Nanobody variants against HisH

The target is the imidazole glycerol phosphate synthase subunit HisH from Rothia.

Target sequence: MPVPAEPTPAATTPVETESVQNAQTARPVVAVLGEPGTRGALVKLLQDAGADVIVTAVPDQLREADGMVVAGGASSLEAYEDLKAKDAERVIGRRVAGGRPVLAAGAALSCLFDSVTVEHPQMGQVQVQCMGEWPGESVELSARDLAPGASALRSSSDSTLLKDLEGEAHFKSEHGVFEWAFDQSIEYIAPPAVTWTVTEPAYIAAVENGPLTAVQFCPVGSGELGAEFMRRWVESLAVTGRLSSESLSSGDSATAAGGN

Starting nanobody, numbered sequentially along the chain: QLQLQESGPGLVKPSETLSLTCTVSGGSIDRVIYAWSWIRQPPGKGLEWIGHITLSLTPNYNPSLKNRVTISVDTSKNQFSLKLSSVTAADTAVYYCARDDLVTLEEDSRGQGTLVTVSS

Structure prediction before any mutation:
């Protein structure tokens, strides 16, 4: 319907603009770490899950997005190299400390633990220190006679993103974390929800820890399980308005410079 | 084109500390996918791996040498170094620095090498 005639006096500042936003049309803005124009399948998955998506390495956009996604492929070291080259490690830390959502997918899960270990033919075990958001070591699947592939999931009853999901997840990463070394004797907050593979030995398939979520599987390659996981994660995001899809289509300067 | 160059004294007295520096040019030492290694070849013998260090500055040493070896990095100078203490004539060798790609698991660059002789 057409807009009614506007009252001329300063009487009515339209205060309600945000309160009348239809509940189902607000879309969170998700920033995927990467070069613009890349990550097409992940972008489509997030869009189908209800997000507006930007692929970026610009720190302010990563920081202001309603959710941030970092995804890796097969190599945990390449995922960590990319994360550091884009200066995203600090942004992840600041988002998590501020209670703002981050999703790490695939080989990027290893970056959140203490270290990645590689078996070298001449040097033996080579350890590379990572971010250490969670205690533990990521090791090659082949060191445990495993390979990337499909597995059903064993989710904690405390999982909100993965509980009751049917089917198999697809794992592309060459590394996994085989022990959850979190000290449960803490008196702080609720412990993280950990989901495991059903392989033998089992390894961590996902960790849900407040604003920080990590999955070892590839959501894009995991069929309906991956799609439903992503819908649940996107649905969990608060729409803050700090980075809007409208300002993105008009250029990035509006979000970087003008913000309060 | 990455280049590695060893430098340091070519003659070291017994019981003293052998000290070498590897200067990296044509690429940054501050990369997580690489390990930076020291290797040596004593006269008439094969190559012996001494140790390596990664971006996290986590050294790993040959067990037979570990009590005498220190490898360190100076990222501001794009260099890494070797110190081998309490040397004897058995430590006489050509010393090389090298880079290993931790994704491919191959050495992809090595310096020309420098002879260090332990002698009074």
């Amino acid at each position: 319907m057409p807009v009614p005639a506007e009252p001329t006096p300063a009487a009515t500042t339209p205060v309600e603009t945000e309160s009348v936003q239809n509940a189902q049309t607000a879309r969170p803005v998700v920033a995927v770490l990467g070069e613009p124009g890349t990550r097409g399948a992940l972008v489509k998955l997030l869009q189908d899950a209800g997000a507006d998506v930007i692929v970026t390495a610009v720190p302010d956009q990563l920081r202001e997005a309603d959710g941030m996604v970092v995804a890796g492929g097969a190599s945990s070291l390449e995922a960590y190299e990319d994360l550091k080259a884009k200066d995203a490690e600090r942004v992840i830390g600041r988002r998590v400390a501020g209670g703002r959502p981050v999703l790490a997918a695939g080989a990027a899960l290893s970056c959140l633990f203490d270290s990645v270990t590689v078996e070298h033919p001449q040097m033996g075990q080579v350890q590379v220190q990572c971010m250490g958001e969670w205690p533990g070591e990521s090791v090659e699947l082949s060191a445990r006679d495993l390979a990337p592939g499909a597995s059903a999931l064993r989710s904690s009853s405390d999982s909100t993103l993965l509980k009751d999901l049917e089917g198999e997840a697809h794992f592309k990463s060459e590394h996994g974390v085989f022990e959850w070394a979190f000290d449960q004797s803490i008196e702080y907050i609720a412990p993280p929800a950990v989901t495991w593979t059903v392989t033998e030995p089992a390894y961590i398939a996902a960790v849900e820890n407040g604003p920080l979520t990590a999955v070892q599987f590839c959501p894009v390659g995991s069929g309906e399980l991956g799609a439903e996981f992503m819908r649940r994660w996107v649905e969990s995001l608060a729409v803050t308005g700090r980075l809007s899809s409208e300002s993105l289509s008009s250029g990035d300067s509006a979000t970087a410079a003008g913000g309060n | 084109q990455l280049q590695l160059q060893e430098s340091g004294p070519g003659l070291v007295k017994p019981s003293e500390t052998l000290s070498l520096t590897c200067t990296v040019s044509g690429g940054s030492i501050d990369r997580v996918i690489y390990a930076w290694s020291w290797i040596r070849q004593p006269p008439g013998k094969g190559l012996e791996w001494i140790g390596h260090i990664t971006l996290s500055l986590t050294p790993n040493y040959n067990p037979s040498l570990k009590n005498r070896v220190t490898i360190s990095v100076d990222t501001s100078k794009n260099q890494f170094s070797l110190k081998l203490s309490s040397v004897t004539a058995a430590d006489t060798a050509v010393y090389y620095c090298a880079r290993d790609d931790l994704v491919t698991l191959e050495e992809d660059s090595r310096g020309q090498g420098t002879l260090v002789t332990v002698s009074s």

All structures and binding effects described here are computational predictions, not experimental measurements.

What happens when the nanobody's CDR2 loop takes the mutation L55Y?

Result: The design outperforms the start in silico and becomes the current lead. Leucine rests only against target K84. Tyrosine keeps that contact, reaches target Y80 and V128, and hydrogen-bonds to the backbone of Q129. Binder T54 loses its packing against V128, but the larger ring appears to cover this patch better.

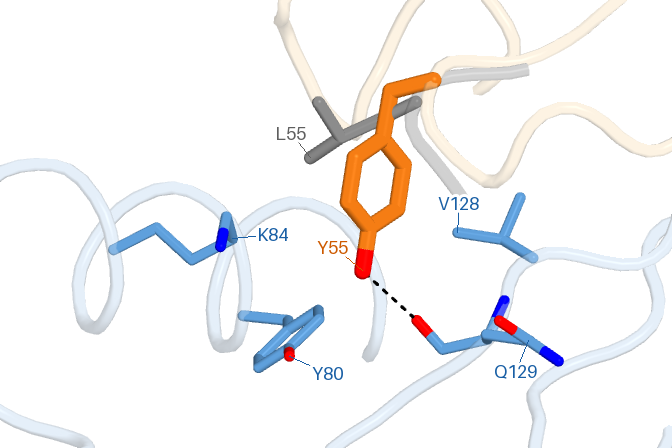
L55Y beside target Y80, K84, V128 and Q129, with the old side chain gray, the new one orange and target residues blue. Only one of the repeated predictions is pictured each time, with dashes for its possible hydrogen bonds; the text follows the consensus of the predictions, so the two can differ.

Suppose two polar side chains are trimmed, with S56G in CDR2 and D100A in CDR3?

Result: In silico, this ties with the current lead, which stays. Binder position 56 gives up a hydrogen bond to the backbone of target Q129, and position 100 loses its bond to target H120 and most of its contact with M123. Binder Y55 trades its V128 and Q129 contacts for a hydrogen bond to target K84, while T54 engages target Q127 and V128, perhaps offsetting the losses.

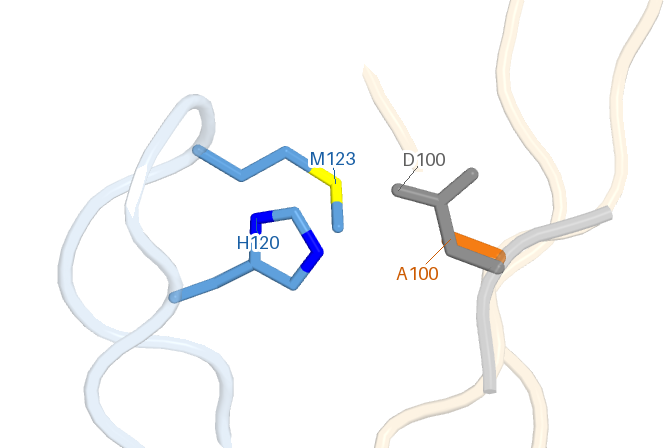
D100A beside target H120 and M123.

How does N60V in CDR2 fare?

Result: It performs about the same in silico and is not kept. Asparagine hydrogen-bonds to the backbone of target Q125, whereas valine makes no lasting contact. That bond seems dispensable.

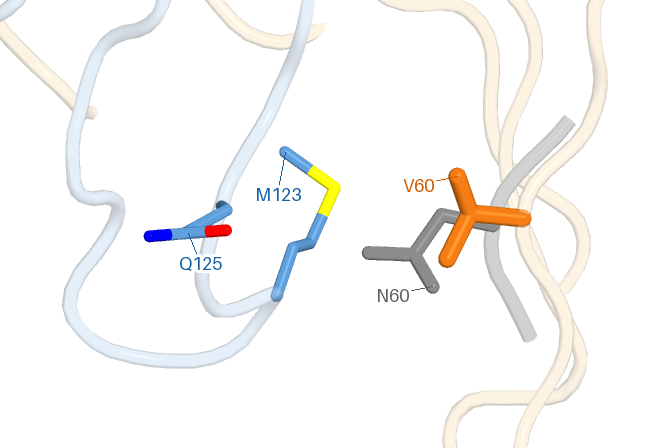
N60V with target M123 and Q125.

What does T54H do in the same loop?

Result: The design underperforms the current lead in silico. Threonine only grazes target V126, Q127 and V128, while histidine settles against V128. Meanwhile binder Y55 loses its hold on target V128 and Q129, and binder D100 its hydrogen bond to target H120. The added ring may displace more useful interactions, and threonine stays.

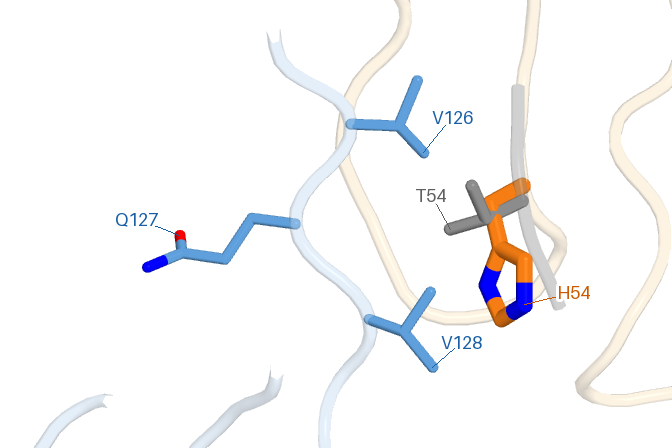
T54H alongside target V126, Q127 and V128.

What about pairing I33V in CDR1 with N60G in CDR2?

Result: This pair outperforms the current lead in silico, and both mutations carry forward. Valine sits against target L77 and E81 just as isoleucine does, and glycine gives up the backbone hydrogen bond to target Q125. These contacts do not explain the gain, and neither mutation can be credited alone.

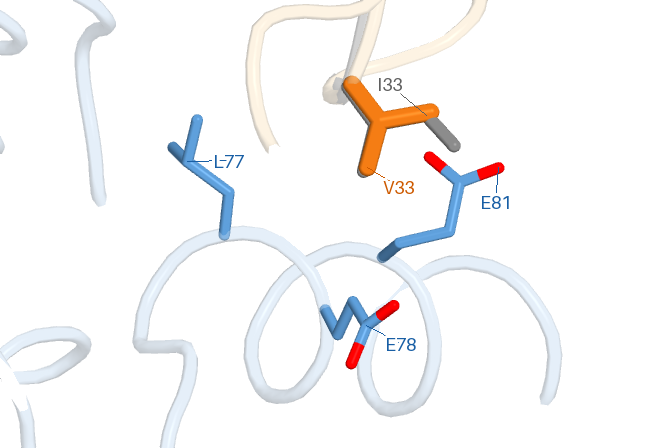
I33V near target L77, E78 and E81.

How does CDR1 respond to V33H?

Result: Histidine underperforms valine in silico and is dropped. Both touch target L77 and E81, so the partners are unchanged. A plausible reading is that an aliphatic side chain suits the hydrophobic L77 better than a polar ring does.

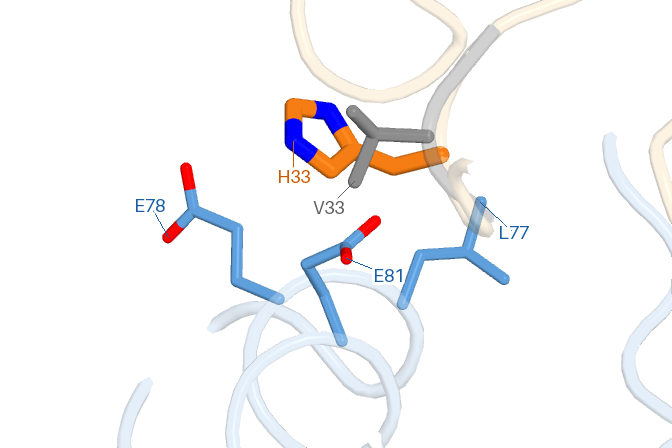
V33H near target L77, E78 and E81.

Suppose V33I restores isoleucine while S56D adds a charge to CDR2?

Result: The design runs level with the current lead in silico, so neither mutation is kept. Isoleucine retains the contacts with target L77 and E81. Aspartate lies against target Q129, as serine does, and adds a hydrogen bond to its backbone without evident benefit to the pair.

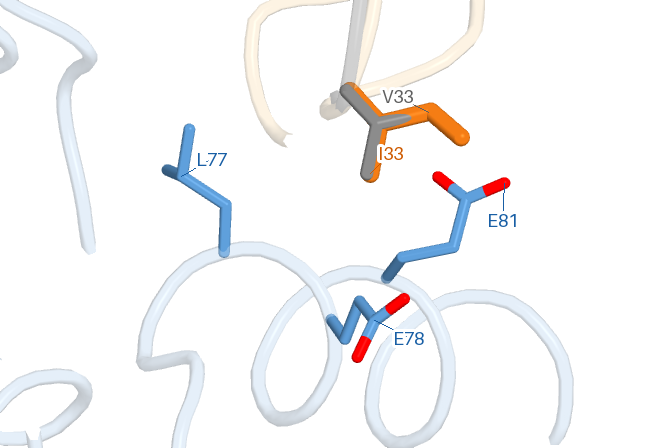
V33I with target L77, E78 and E81.

What comes of removing a methyl group from CDR2 with T58S?

Result: Little changes in silico, and the current lead stands. Threonine brushes target Q127, and serine brushes both Q127 and Q129. With such light contact, the methyl group seems to contribute little.

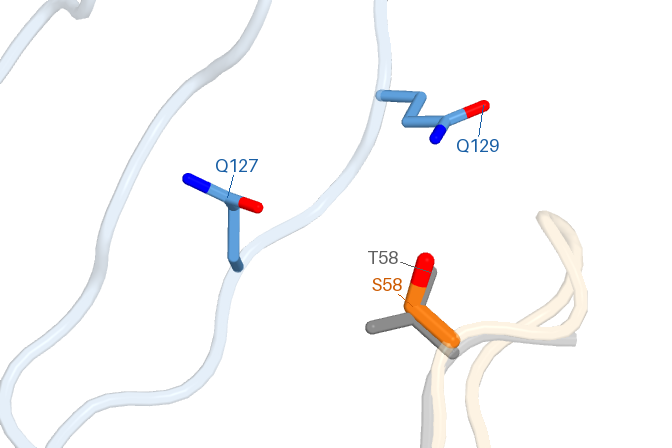
T58S beside target Q127 and Q129.

How do R31H in CDR1 and Y55L in CDR2 perform together?

Result: They underperform the current lead by a wide margin in silico and are set aside. Histidine still touches target E81, but a hydrogen bond replaces arginine's salt bridge. Leucine scarcely reaches target K84 and loses tyrosine's contacts with V128 and Q129. Binder T54 and S56 gain hydrogen bonds to the target backbone, apparently too little compensation. The earlier L55Y comparison implicates leucine, while the cost of R31H remains unknown.

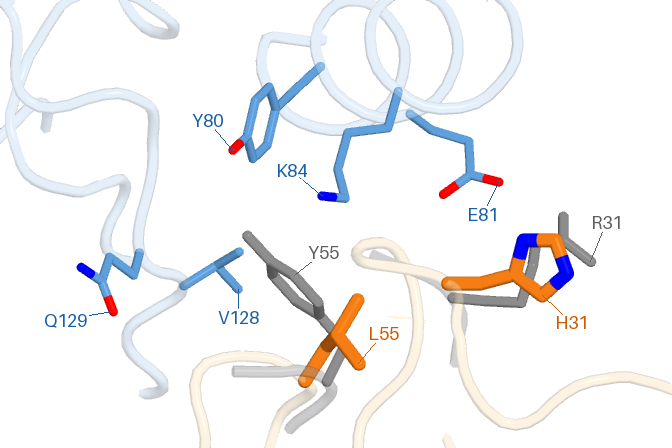
Y55L and R31H among target Y80, E81, K84, V128 and Q129.

What follows from L57G and P59T, both in CDR2?

Result: The design outperforms the current lead in silico and takes its place. Neither position holds a stable contact with the target before or after, but neighboring binder S56 gains a hydrogen bond to target Q129. Adding glycine and removing proline may let the loop settle differently, though their effects cannot be separated.

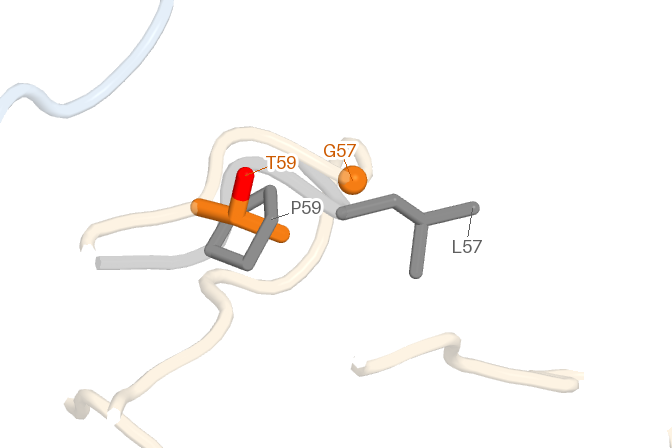
L57G and P59T, with no target residue near enough to be drawn.

What if CDR3 takes L102I and L105Q?

Result: In silico, the pair greatly underperforms the current lead, so both leucines stay. Isoleucine keeps target L77 and V126 and adds V118. Glutamine keeps target H120 and P121 and hydrogen-bonds to the E119 backbone. Binder V32 also gains target V128, but binder S56 and D100 lose their hydrogen bonds to target Q129 and H120. The contacts hardly explain so large a drop, although altered branching or added polarity could spoil the fit.

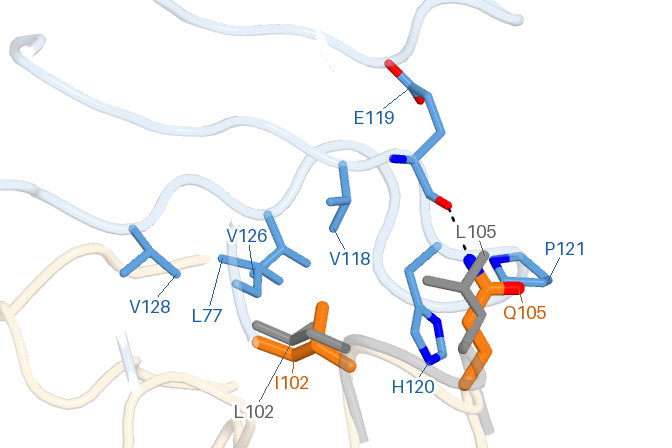
L102I and L105Q with target L77, V118, E119, H120, P121, V126 and V128.

What happens when Y55F removes a hydroxyl from CDR2, alongside T58S?

Result: The design is on a par with the current lead in silico and is not adopted. Phenylalanine remains against target K84 but loses the V128 contact and the Q129 backbone bond. Serine only skims target Q127 and Q129, where threonine now rests on Q127. Since leucine does worse than tyrosine at binder position 55, the aromatic ring probably matters more than its hydroxyl.

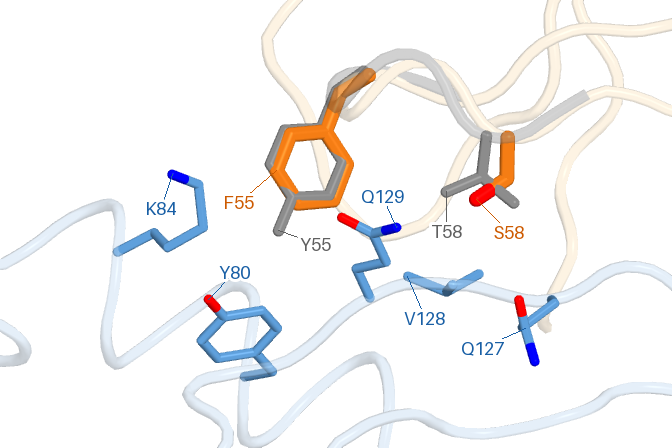
Y55F and T58S with target Y80, K84, Q127, V128 and Q129.

How does the nanobody fare with V32R in CDR1 and H52F in CDR2?

Result: It underperforms the current lead in silico, docking in a different orientation, and is not kept. Valine nestles among target L77, Y80, E81 and K84. Arginine instead forms a salt bridge with target D82, touches A85 and lies near the like charge of K86. Binder position 52 keeps target M123 but exchanges V126 for L77 and H120. A long, charged side chain may not fit valine's niche, though either mutation could drive the shift.

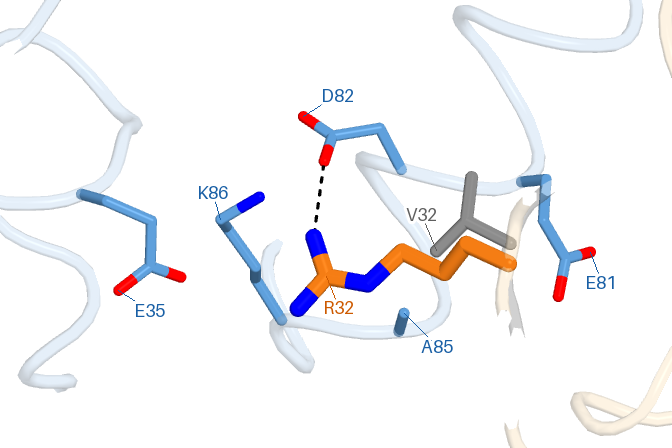
V32R with target E35, E81, D82, A85 and K86, the old binder laid onto the new pose.

What about R31Y and A35L together in CDR1?

Result: This design underperforms heavily in silico, leaving the current lead in place. In the lead, binder R31 forms a salt bridge with target E81, and binder A35 touches target M123. The variant cannot be placed reliably, so its contacts are unknown. Lost charge pairing and crowding near M123 are both possible causes.

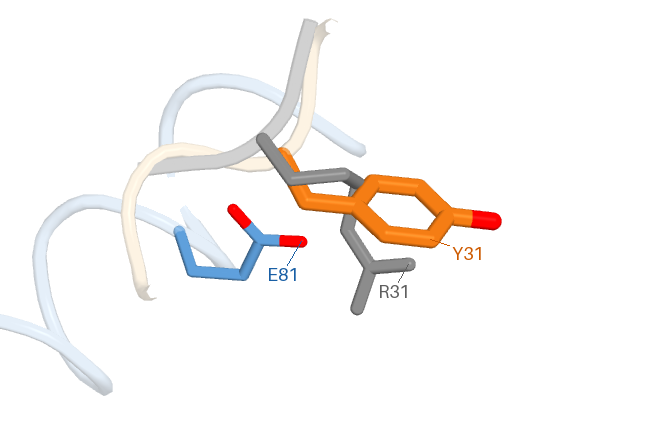
R31Y near target E81, the variant laid onto the earlier design's pose.

Suppose CDR3 carries D100S and L102Q?

Result: The pair falls far short of the current lead in silico and is discarded. Aspartate hydrogen-bonds to target H120 and touches M123, while leucine spans target L77 and V126. No trustworthy arrangement emerges for their replacements. Because D100A is tolerated in an earlier pair, suspicion falls more on placing polar glutamine against hydrophobic residues, but that mutation is not tested alone.

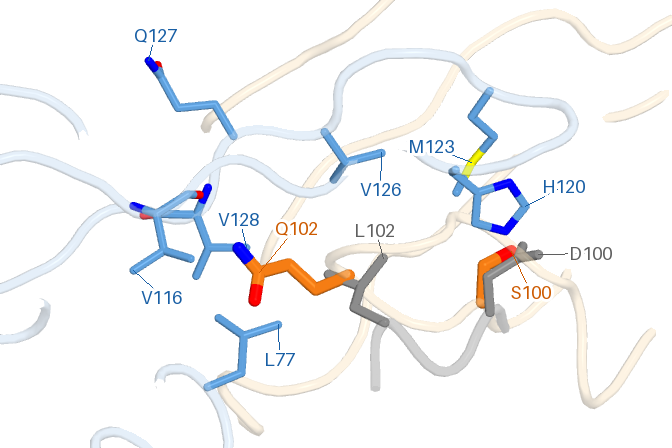
L102Q and D100S near target L77, H120, M123 and V126, the variant laid onto the earlier design's pose.

What is the effect of H52W and S56H in CDR2?

Result: The design strongly underperforms in silico, and the current lead is retained. Binder H52 lies against target M123 and V126, and binder S56 hydrogen-bonds to target Q129. With both enlarged, the predicted placement is too uncertain to assign contacts. Position 56 accepts glycine and aspartate in other pairs, so tryptophan's bulk is a reasonable but unproven explanation.

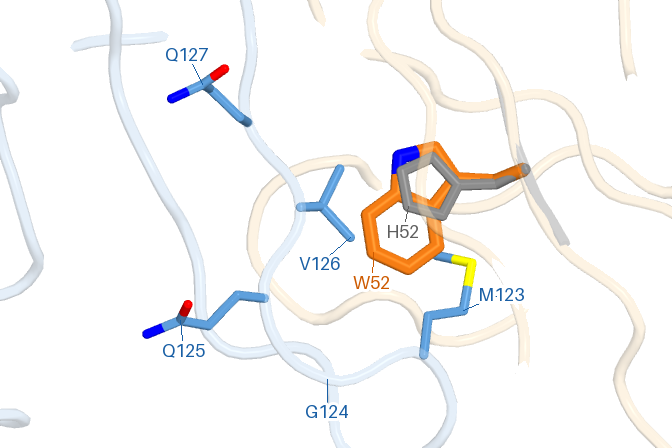
H52W near target M123, Q125, V126 and Q127, the variant laid onto the earlier design's pose.

The best design overall carries I33V, L55Y, L57G, P59T and N60G. It far outperforms the start in silico, and its interface is predicted with confidence.

Final sequence: QLQLQESGPGLVKPSETLSLTCTVSGGSIDRVVYAWSWIRQPPGKGLEWIGHITYSGTTGYNPSLKNRVTISVDTSKNQFSLKLSSVTAADTAVYYCARDDLVTLEEDSRGQGTLVTVSS

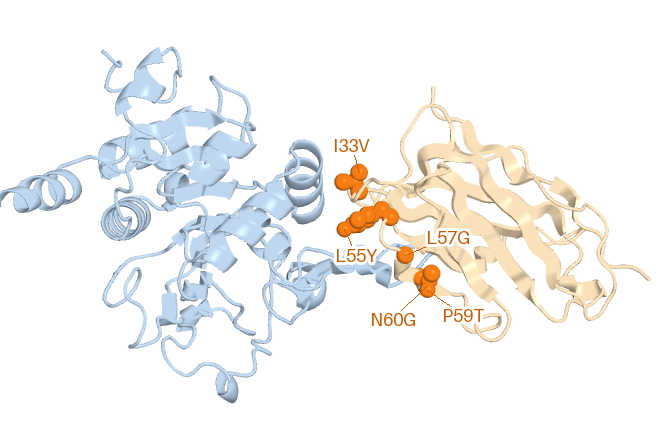
The final complex, with the target pale blue, the binder pale orange and side chains that differ from the start as orange spheres.

What, then, does this target want from a binder? Along the target helix bearing L77, Y80, E81 and K84, the predictions favor arginine at binder position 31 to pair with E81, compact valine at 32, and an aliphatic residue at 33. They also favor an aromatic ring at binder position 55 against target K84. Around target H120, P121, M123 and V126, the preferred design keeps binder A35, W49, H52, L102 and L105, although W49 is never varied and the others change only in pairs.

Individual hydrogen bonds from binder positions 56, 60 and 100 appear negotiable, and the favored CDR2 has G57, T59 and G60, none in sustained contact with the target. The predictions disfavor histidine at binder position 33 or 54 and leucine at 55. With less certainty about each mutation's share, they also argue against replacing R31, adding bulk at 32, 35 or 52, and changing the shape or polarity of the CDR3 leucines.